# Substitutions in a nanobody against a YtpR family tRNA-binding protein

The target is a YtpR family tRNA-binding protein from an unclassified Spiroplasma.

Target sequence: MGCSLLFGVQSFPFNINQQPQFIVGKILERKKHPNSDKLNICQVDIGLSTEQIICGADNCDIGQLVVVARVGAIMPSCLKIVPSELRGIISNGMLCSERELGLPITIIGKKIMLLSKQQYHLGNSFWKEYYNGQN

Starting nanobody, numbered sequentially along the chain: QVQLQESGGGLEQPGGSLRLSCATSGVLNAFNAVGWYRQAPGKQRELVATFINGIIPKYADFVEGRFTISRDNAKNTVYLQMNGLRPEDTAVYYCHAKSELLTGRGKRDYWGQGTQVTVSS

Predicted complex (target, then binder):
Amino acid sequence: MGCSLLFGVQSFPFNINQQPQFIVGKILERKKHPNSDKLNICQVDIGLSTEQIICGADNCDIGQLVVVARVGAIMPSCLKIVPSELRGIISNGMLCSERELGLPITIIGKKIMLLSKQQYHLGNSFWKEYYNGQN
Amino acid sequence: QVQLQESGGGLEQPGGSLRLSCATSGVLNAFNAVGWYRQAPGKQRELVATFINGIIPKYADFVEGRFTISRDNAKNTVYLQMNGLRPEDTAVYYCHAKSELLTGRGKRDYWGQGTQVTVSS
């Protein structure tokens, strides 16, 4: 799949079964990054496992349901998510904002998208639940 | 890899009009900036018009209200309507997109191959 298949006519995400790397996660722990005032180290439950993910948003609070782009995800900007090291700490995924997901922007600032516990379920595909909620 | 494909350039007379198009393989709302730069022979590439944070248009001073940037999100396409063309608008026009994650990682600048605009009497 990849963004080159979207060239010409079709918008992302065209086929939600091709986007399984976007998972509903829950923030279990958060602490400030020792080497950056702007970053937090989060431990994020994605259902069958927990991932350490560095987050640059100011709303990454414990207990929140969030959108996790797992390693291997292709973002709507066509960026591939890989394991990364940010100021000496490993990040194995990304917590996504509305803009990064290509969605209409409803929140101004450095904010990740927060998910309703009534509509979204830990460990499930975000895109499947998002589009089900649109019907 | 983001792909940007420009079209719509050509030869025009002073005072004429052209409409440039840039089709992108990424979702327009996902870019921190998307728009147009130009480069005339012997000059540095310069901003013409861009959408900042995907929604706010910004224009270079030399545009002086003659160009309008617009977008069609369903087609992931950005346009530059160029009116009141002048000989000094002669340049290669490049589509540009910028992405950056909230952490500051993944900074990427993407450029199309360019489309020639020539304005001569």
């Amino acid at each position: 799949m990849g963004c080159s298949l979207l060239f010409g006519v079709q918008s992302f995400p065209f086929n939600i079964n091709q986007q399984p790397q976007f998972i509903v996660g829950k923030i279990l722990e958060r602490k400030k990054h020792p080497n950056s005032d702007k970053l937090n180290i989060c431990q994020v439950d994605i259902g069958l496992s927990t991932e350490q993910i560095i987050c640059g948003a100011d709303n990454c609070d414990i207990g929140q349901l969030v959108v996790v782009a797992r390693v291997g995800a292709i973002m709507p900007s066509c960026l591939k998510i890989v394991p990364s090291e940010l100021r000496g700490i490993i990040s194995n995924g990304m917590l996504c904002s509305e803009r990064e997901l290509g969605l209409p922007i409803t929140i101004i600032g450095k904010k990740i998208m927060l998910l309703s516990k009534q509509q979204y379920h830990l460990g499930n595909s975000f895109w499947k639940e998002y589009y089900n909620g649109q019907n | 890899q983001v792909q940007l494909q420009e079209s719509g350039g050509g030869l025009e007379q002073p005072g004429g009009s052209l409409r440039l198009s840039c089709a992108t393989s990424g979702v327009l709302n996902a870019f921190n900036a998307v728009g147009w730069y130009r480069q005339a022979p012997g000059k540095q590439r310069e901003l013409v018009a861009t959408f900042i944070n995907g929604i706010i248009p910004k224009y270079a001073d030399f545009v002086e209200g003659r160009f309008t940037i617009s977008r069609d999100n369903a087609k992931n396409t950005v346009y530059l309507q160029m009116n009141g063309l002048r000989p000094e608008d002669t340049a290669v026009y490049y589509c540009h997109a910028k992405s950056e994650l909230l952490t500051g990682r993944g900074k990427r600048d993407y450029w199309g191959q360019g489309t020639q605009v020539t304005v001569s009497s």

All structures and binding effects described here are computed, not measured.

## Trial 1: A30W+T103Y

The starting nanobody is the first reference. Its A30, in CDR1, rests against target P76 and S77, while T103, in CDR3, meets target L39, C55 and L86. Predicted affinity falls sharply. The variant cannot be placed reliably on the target, perhaps because one or both rings lack room.

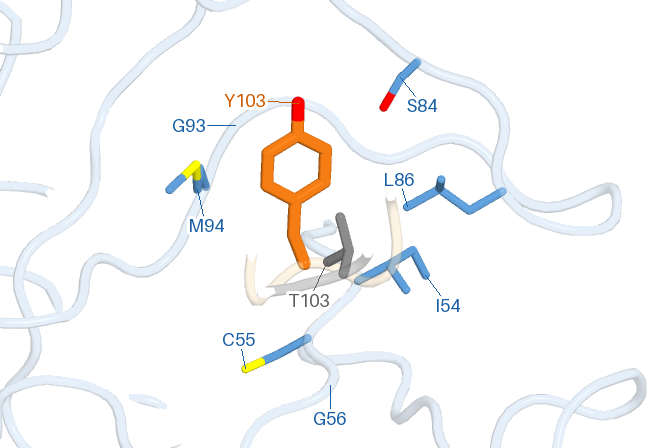
T103Y near target I54, C55 and L86, with the old side chain gray, the new one orange and target residues blue. In every panel, a dashed line is a polar contact in that particular model; the text goes by what most predictions agree on, which may be fewer bonds.

## Trial 2: N29R+A30D+F31I+R105K

In CDR1, N29 touches target G102, A30 target P76 and S77, and F31 target S77. In CDR3, R105 hydrogen-bonds to target S84. The variant is expected to be a much weaker binder. No dependable complex emerges; burying a charge at binder position 30 is one possible cause.

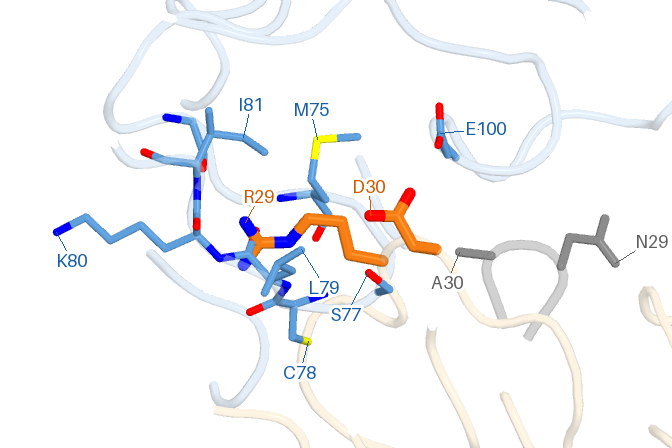
A30D and N29R laid onto the reference pose, with target S77, C78 and E100.

## Trial 3: N29S+L102W+T103A+G106I

Binder N29 touches target G102, and binder L102 lies against target S97 and K110. T103 meets target L39, C55 and L86, while G106 grazes target L79. Predicted affinity rises, and this variant becomes the reference.

The nanobody shifts, setting its W102 among target I54, S84, L86 and M94, with a hydrogen bond to the I54 backbone. Binder A103 fits against target G56, A57 and K110, I106 reaches target L86, and S29 makes a backbone hydrogen bond to target R99. Tryptophan plausibly suits this largely nonpolar patch, although no substitution is tested alone.

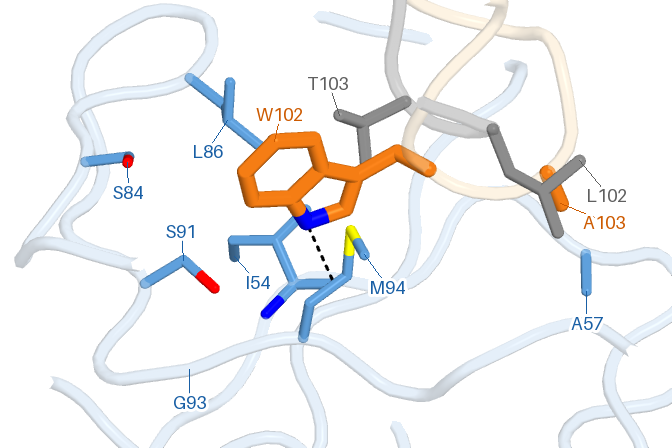
L102W and T103A with target I54, A57, L86 and M94.

## Trial 4: F31Y+A103Y

Binder F31 leans on target S77, and A103 on target G56, A57 and K110. The pair is predicted to be deleterious. The tyrosines add hydrogen bonds to the target backbone at S77 and K111, but binder W102 loses its backbone bond to target E100. Accommodating them may cost more than the new bonds return.

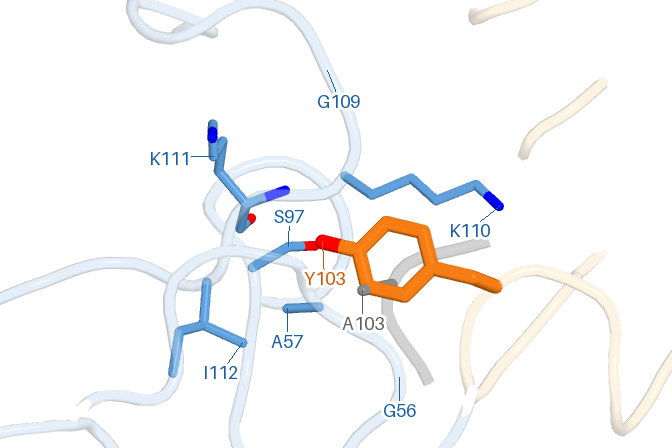
A103Y beside target G56, A57, K110 and K111.

## Trial 5: L101W+R105H

In CDR3, L101 contacts target L79 and M94. Binder R105 forms a salt bridge with target D58, but also lies near the positive target residues K38 and K110. The variant is predicted to bind far more weakly. W101 keeps leucine's partners and adds target E100, whereas H105 retains only target L39. Crowding by tryptophan or the loss of arginine's polar contacts could be responsible.

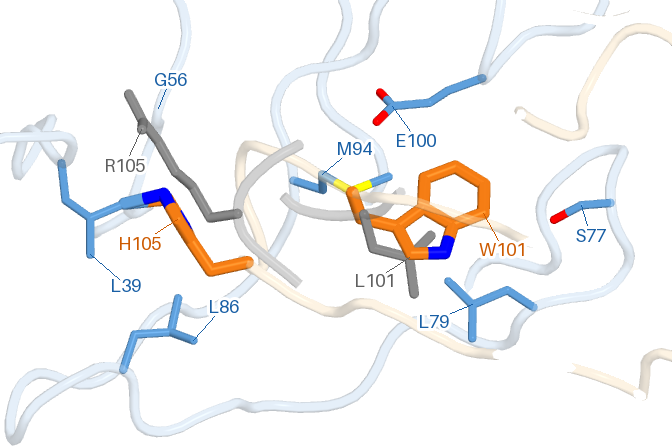
L101W and R105H near target L39, L79 and M94, with the old binder laid onto the new pose.

## Trial 6: S29F+N53S+S99K+G104P

Binder S29 and the CDR2 residue N53 both contact target R99. In CDR3, S99 and G104 brush target S77 and K110, respectively. Predicted affinity falls steeply. With no trustworthy complex the cause stays open, though proline could restrict a loop shape that glycine permits.

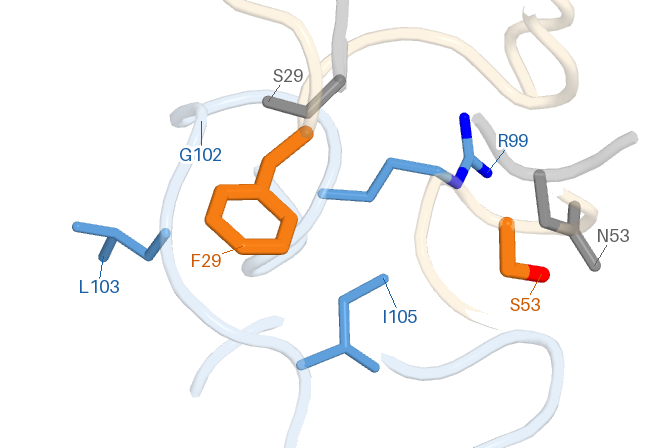
S29F and N53S near target R99, G102 and L103.

## Trial 7: N53W+W102K+A103S+G104Q

Binder N53 touches target R99, W102 fills the patch around target I54 and M94, and A103 and G104 lie by target K110. The combination is predicted to be strongly deleterious. The nanobody moves, and although its Q104 finds target I81 and M94, neither W53 nor K102 holds a lasting contact. Lysine is probably a poor replacement for a ring on this nonpolar surface.

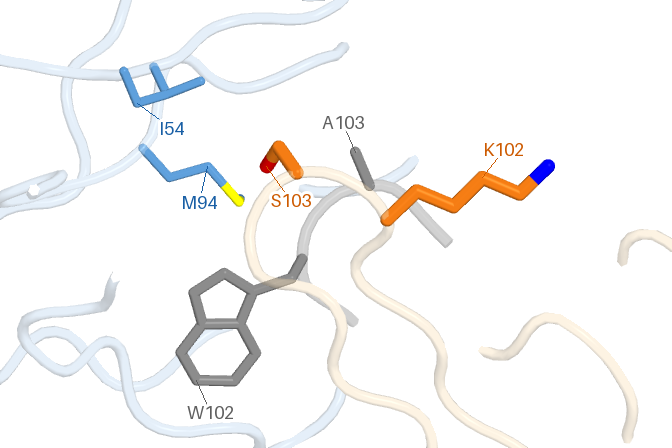
W102K and A103S near target I54 and M94, with the old binder laid onto the new pose.

## Trial 8: G26E+S29N

In CDR1, G26 skims target P76, S77 and C78, and S29 makes its backbone bond to target R99. A much weaker binder is expected, and no reliable binding mode is found. Since the starting nanobody accommodates N29, suspicion falls more on G26E.

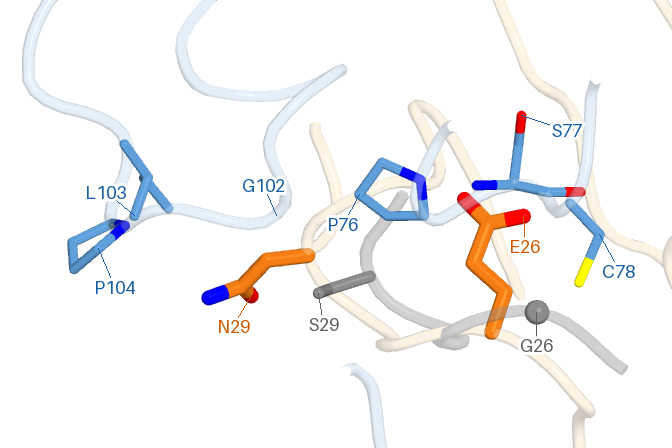
G26E and S29N with target P76, S77, C78 and G102.

## Trial 9: A103E

Binder A103 sits against target G56, A57 and K110. Predicted affinity falls. Glutamate keeps these neighbors and hydrogen-bonds to the G56 backbone, but the nanobody shifts and its S25 leaves target C78. Together with the tyrosine variants, this suggests that a small side chain matters more here than a charge complementary to target K110.

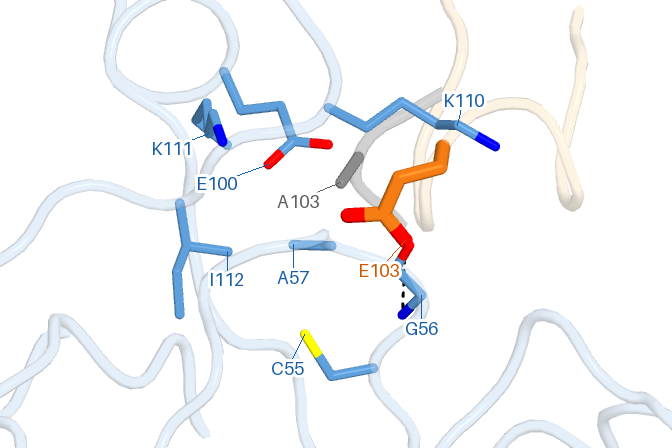
A103E beside target G56, A57 and K110.

## Trial 10: R108M

R108, in CDR3, makes only glancing contact with target L79. The substitution is predicted to be roughly neutral and is not kept. Methionine finds no consistent partner, so this position probably contributes little.

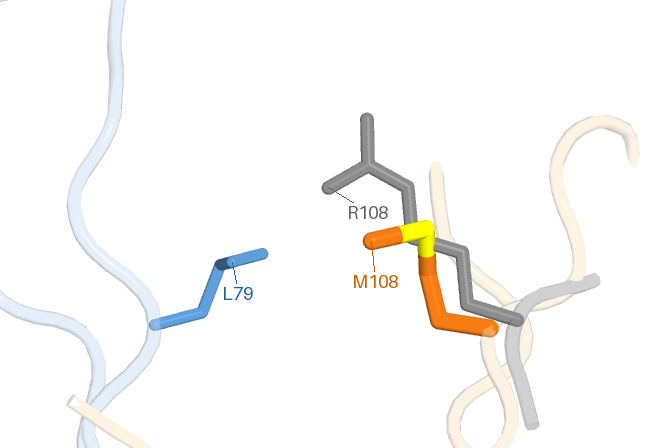
R108M near target L79.

## Trial 11: S99K

Binder S99 lies just within reach of target S77. With lysine there, the nanobody is predicted to bind much more weakly, and its placement becomes uncertain. A long, charged side chain may be hard to accommodate here, which could also account for trial 6.

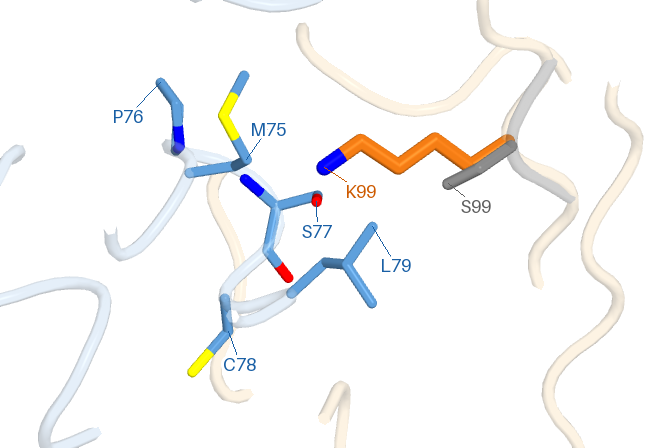
S99K laid onto the reference pose, near target S77 and L79.

## Trial 12: G26K

Binder G26 lightly touches target P76, S77 and C78. A large fall in predicted affinity follows, with no credible complex to inspect. Variants carrying either charge here fare badly, hinting that the loop needs glycine's small size or flexibility, though no uncharged replacement is tested.

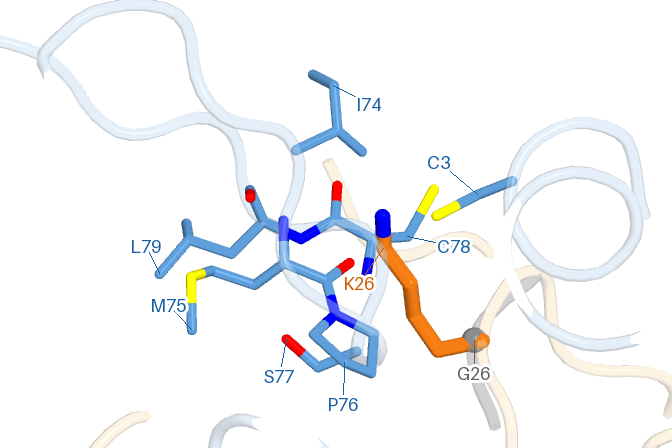
G26K laid onto the reference pose, beside target P76, S77 and C78.

## Trial 13: V27R+R105F

In CDR1, V27 rests on target P76, and their backbones share a hydrogen bond. Binder R105 pairs with target D58 while lying close to target K38 and K110. The variant is predicted to bind more tightly and becomes the reference.

R27 keeps the backbone bond and also reaches target F12, while F105 settles against target L39, L86 and R87. Binder S29 and W102 gain hydrogen bonds to target G102 and S91, respectively. Phenylalanine may relieve charge repulsion while covering nonpolar surface. Removing the charge is no guarantee, as the R105H variant suggests, and V27R may share the credit.

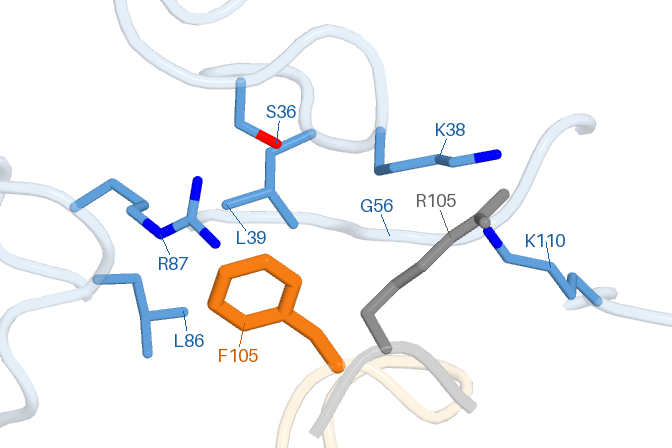
R105F among target K38, L39, L86 and R87.

## Trial 14: S29R+I106A

Binder S29 hydrogen-bonds to the backbone of target G102, and I106 covers target L86. This variant is expected to be a weaker binder. R29 still touches G102 but lacks the bond, A106 loses contact, and binder W102 gives up interactions with target I54 and S91. Isoleucine may help to seat the tryptophan, but the two substitutions' effects cannot be separated.

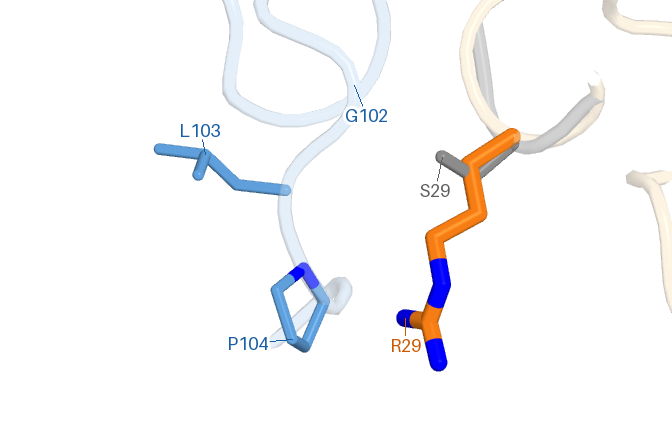
S29R beside target G102, L103 and P104.

## Trial 15: L101E+F105V+I106L+Y110K

All four positions belong to CDR3. L101 contacts target L79 and M94, F105 and I106 share target L86, and Y110 grazes target L79. Predicted affinity falls a long way.

E101 brings a negative charge next to target E100, V105 reaches only target L39, L106 turns to target L79, and binder K110 has no stable partner. Repulsion and reduced nonpolar contact are both likely contributors.

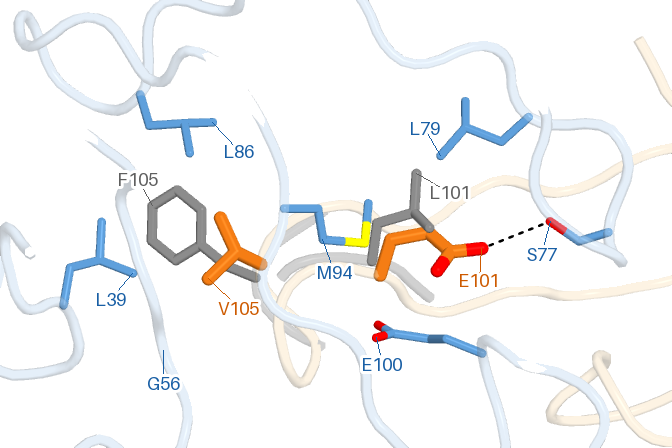
L101E and F105V with target L39, L79, M94 and E100.

## Trial 16: S99L

In the reference, binder S99 has no persistent contact with the target. The substitution is predicted to be beneficial and is kept. Leucine lies against target S77 and L79, and binder A103 gains a backbone hydrogen bond to target E100. There appears to be room for a larger nonpolar side chain, so lysine's earlier difficulty probably owes more to charge than to bulk.

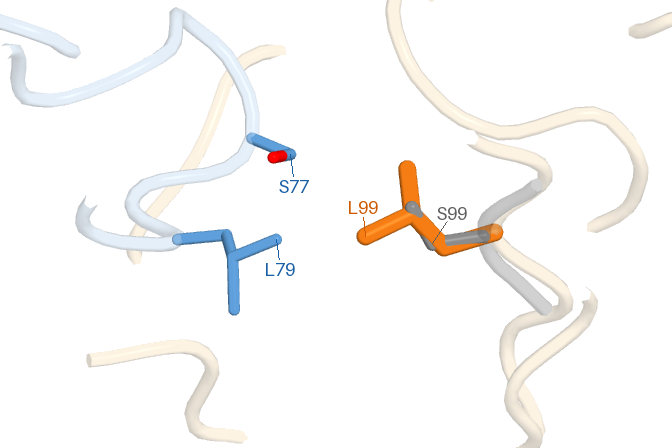
S99L beside target S77 and L79.

## What the predictions favor

The best design carries V27R+N29S+S99L+L102W+T103A+R105F+G106I and is predicted to bind far more tightly than the starting nanobody.

Final sequence: QVQLQESGGGLEQPGGSLRLSCATSGRLSAFNAVGWYRQAPGKQRELVATFINGIIPKYADFVEGRFTISRDNAKNTVYLQMNGLRPEDTAVYYCHAKLELWAGFIKRDYWGQGTQVTVSS

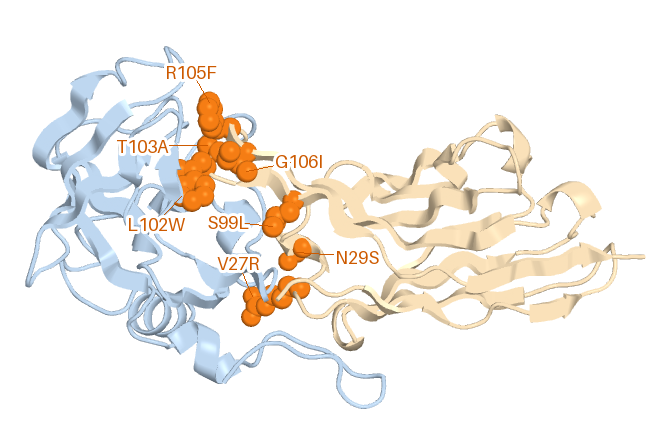
The final complex, with the target pale blue, the binder pale orange and side chains that differ from the start as orange spheres.

The predictions favor a largely hydrophobic CDR3. Leucines at binder positions 99 and 101 cover target L79. Tryptophan at 102 lies against target L86 and M94 while hydrogen-bonding to target I54 and S91. A small residue at 103 fits by target G56 and A57, phenylalanine at 105 meets target K38, L39 and R87, and isoleucine at 106 touches target L86. Of the retained substitutions, only S99L is tested alone.

In CDR1, they favor a backbone hydrogen bond from position 27 to target P76, with small residues around it: glycine at 26, serine at 29 to bond with target G102, and alanine at 30.

They disfavor lysine at binder positions 26 and 99 and glutamate at 103. Less directly, the combined substitutions argue against charge at 101 or 102 and bulky side chains at 29, 30 or 103.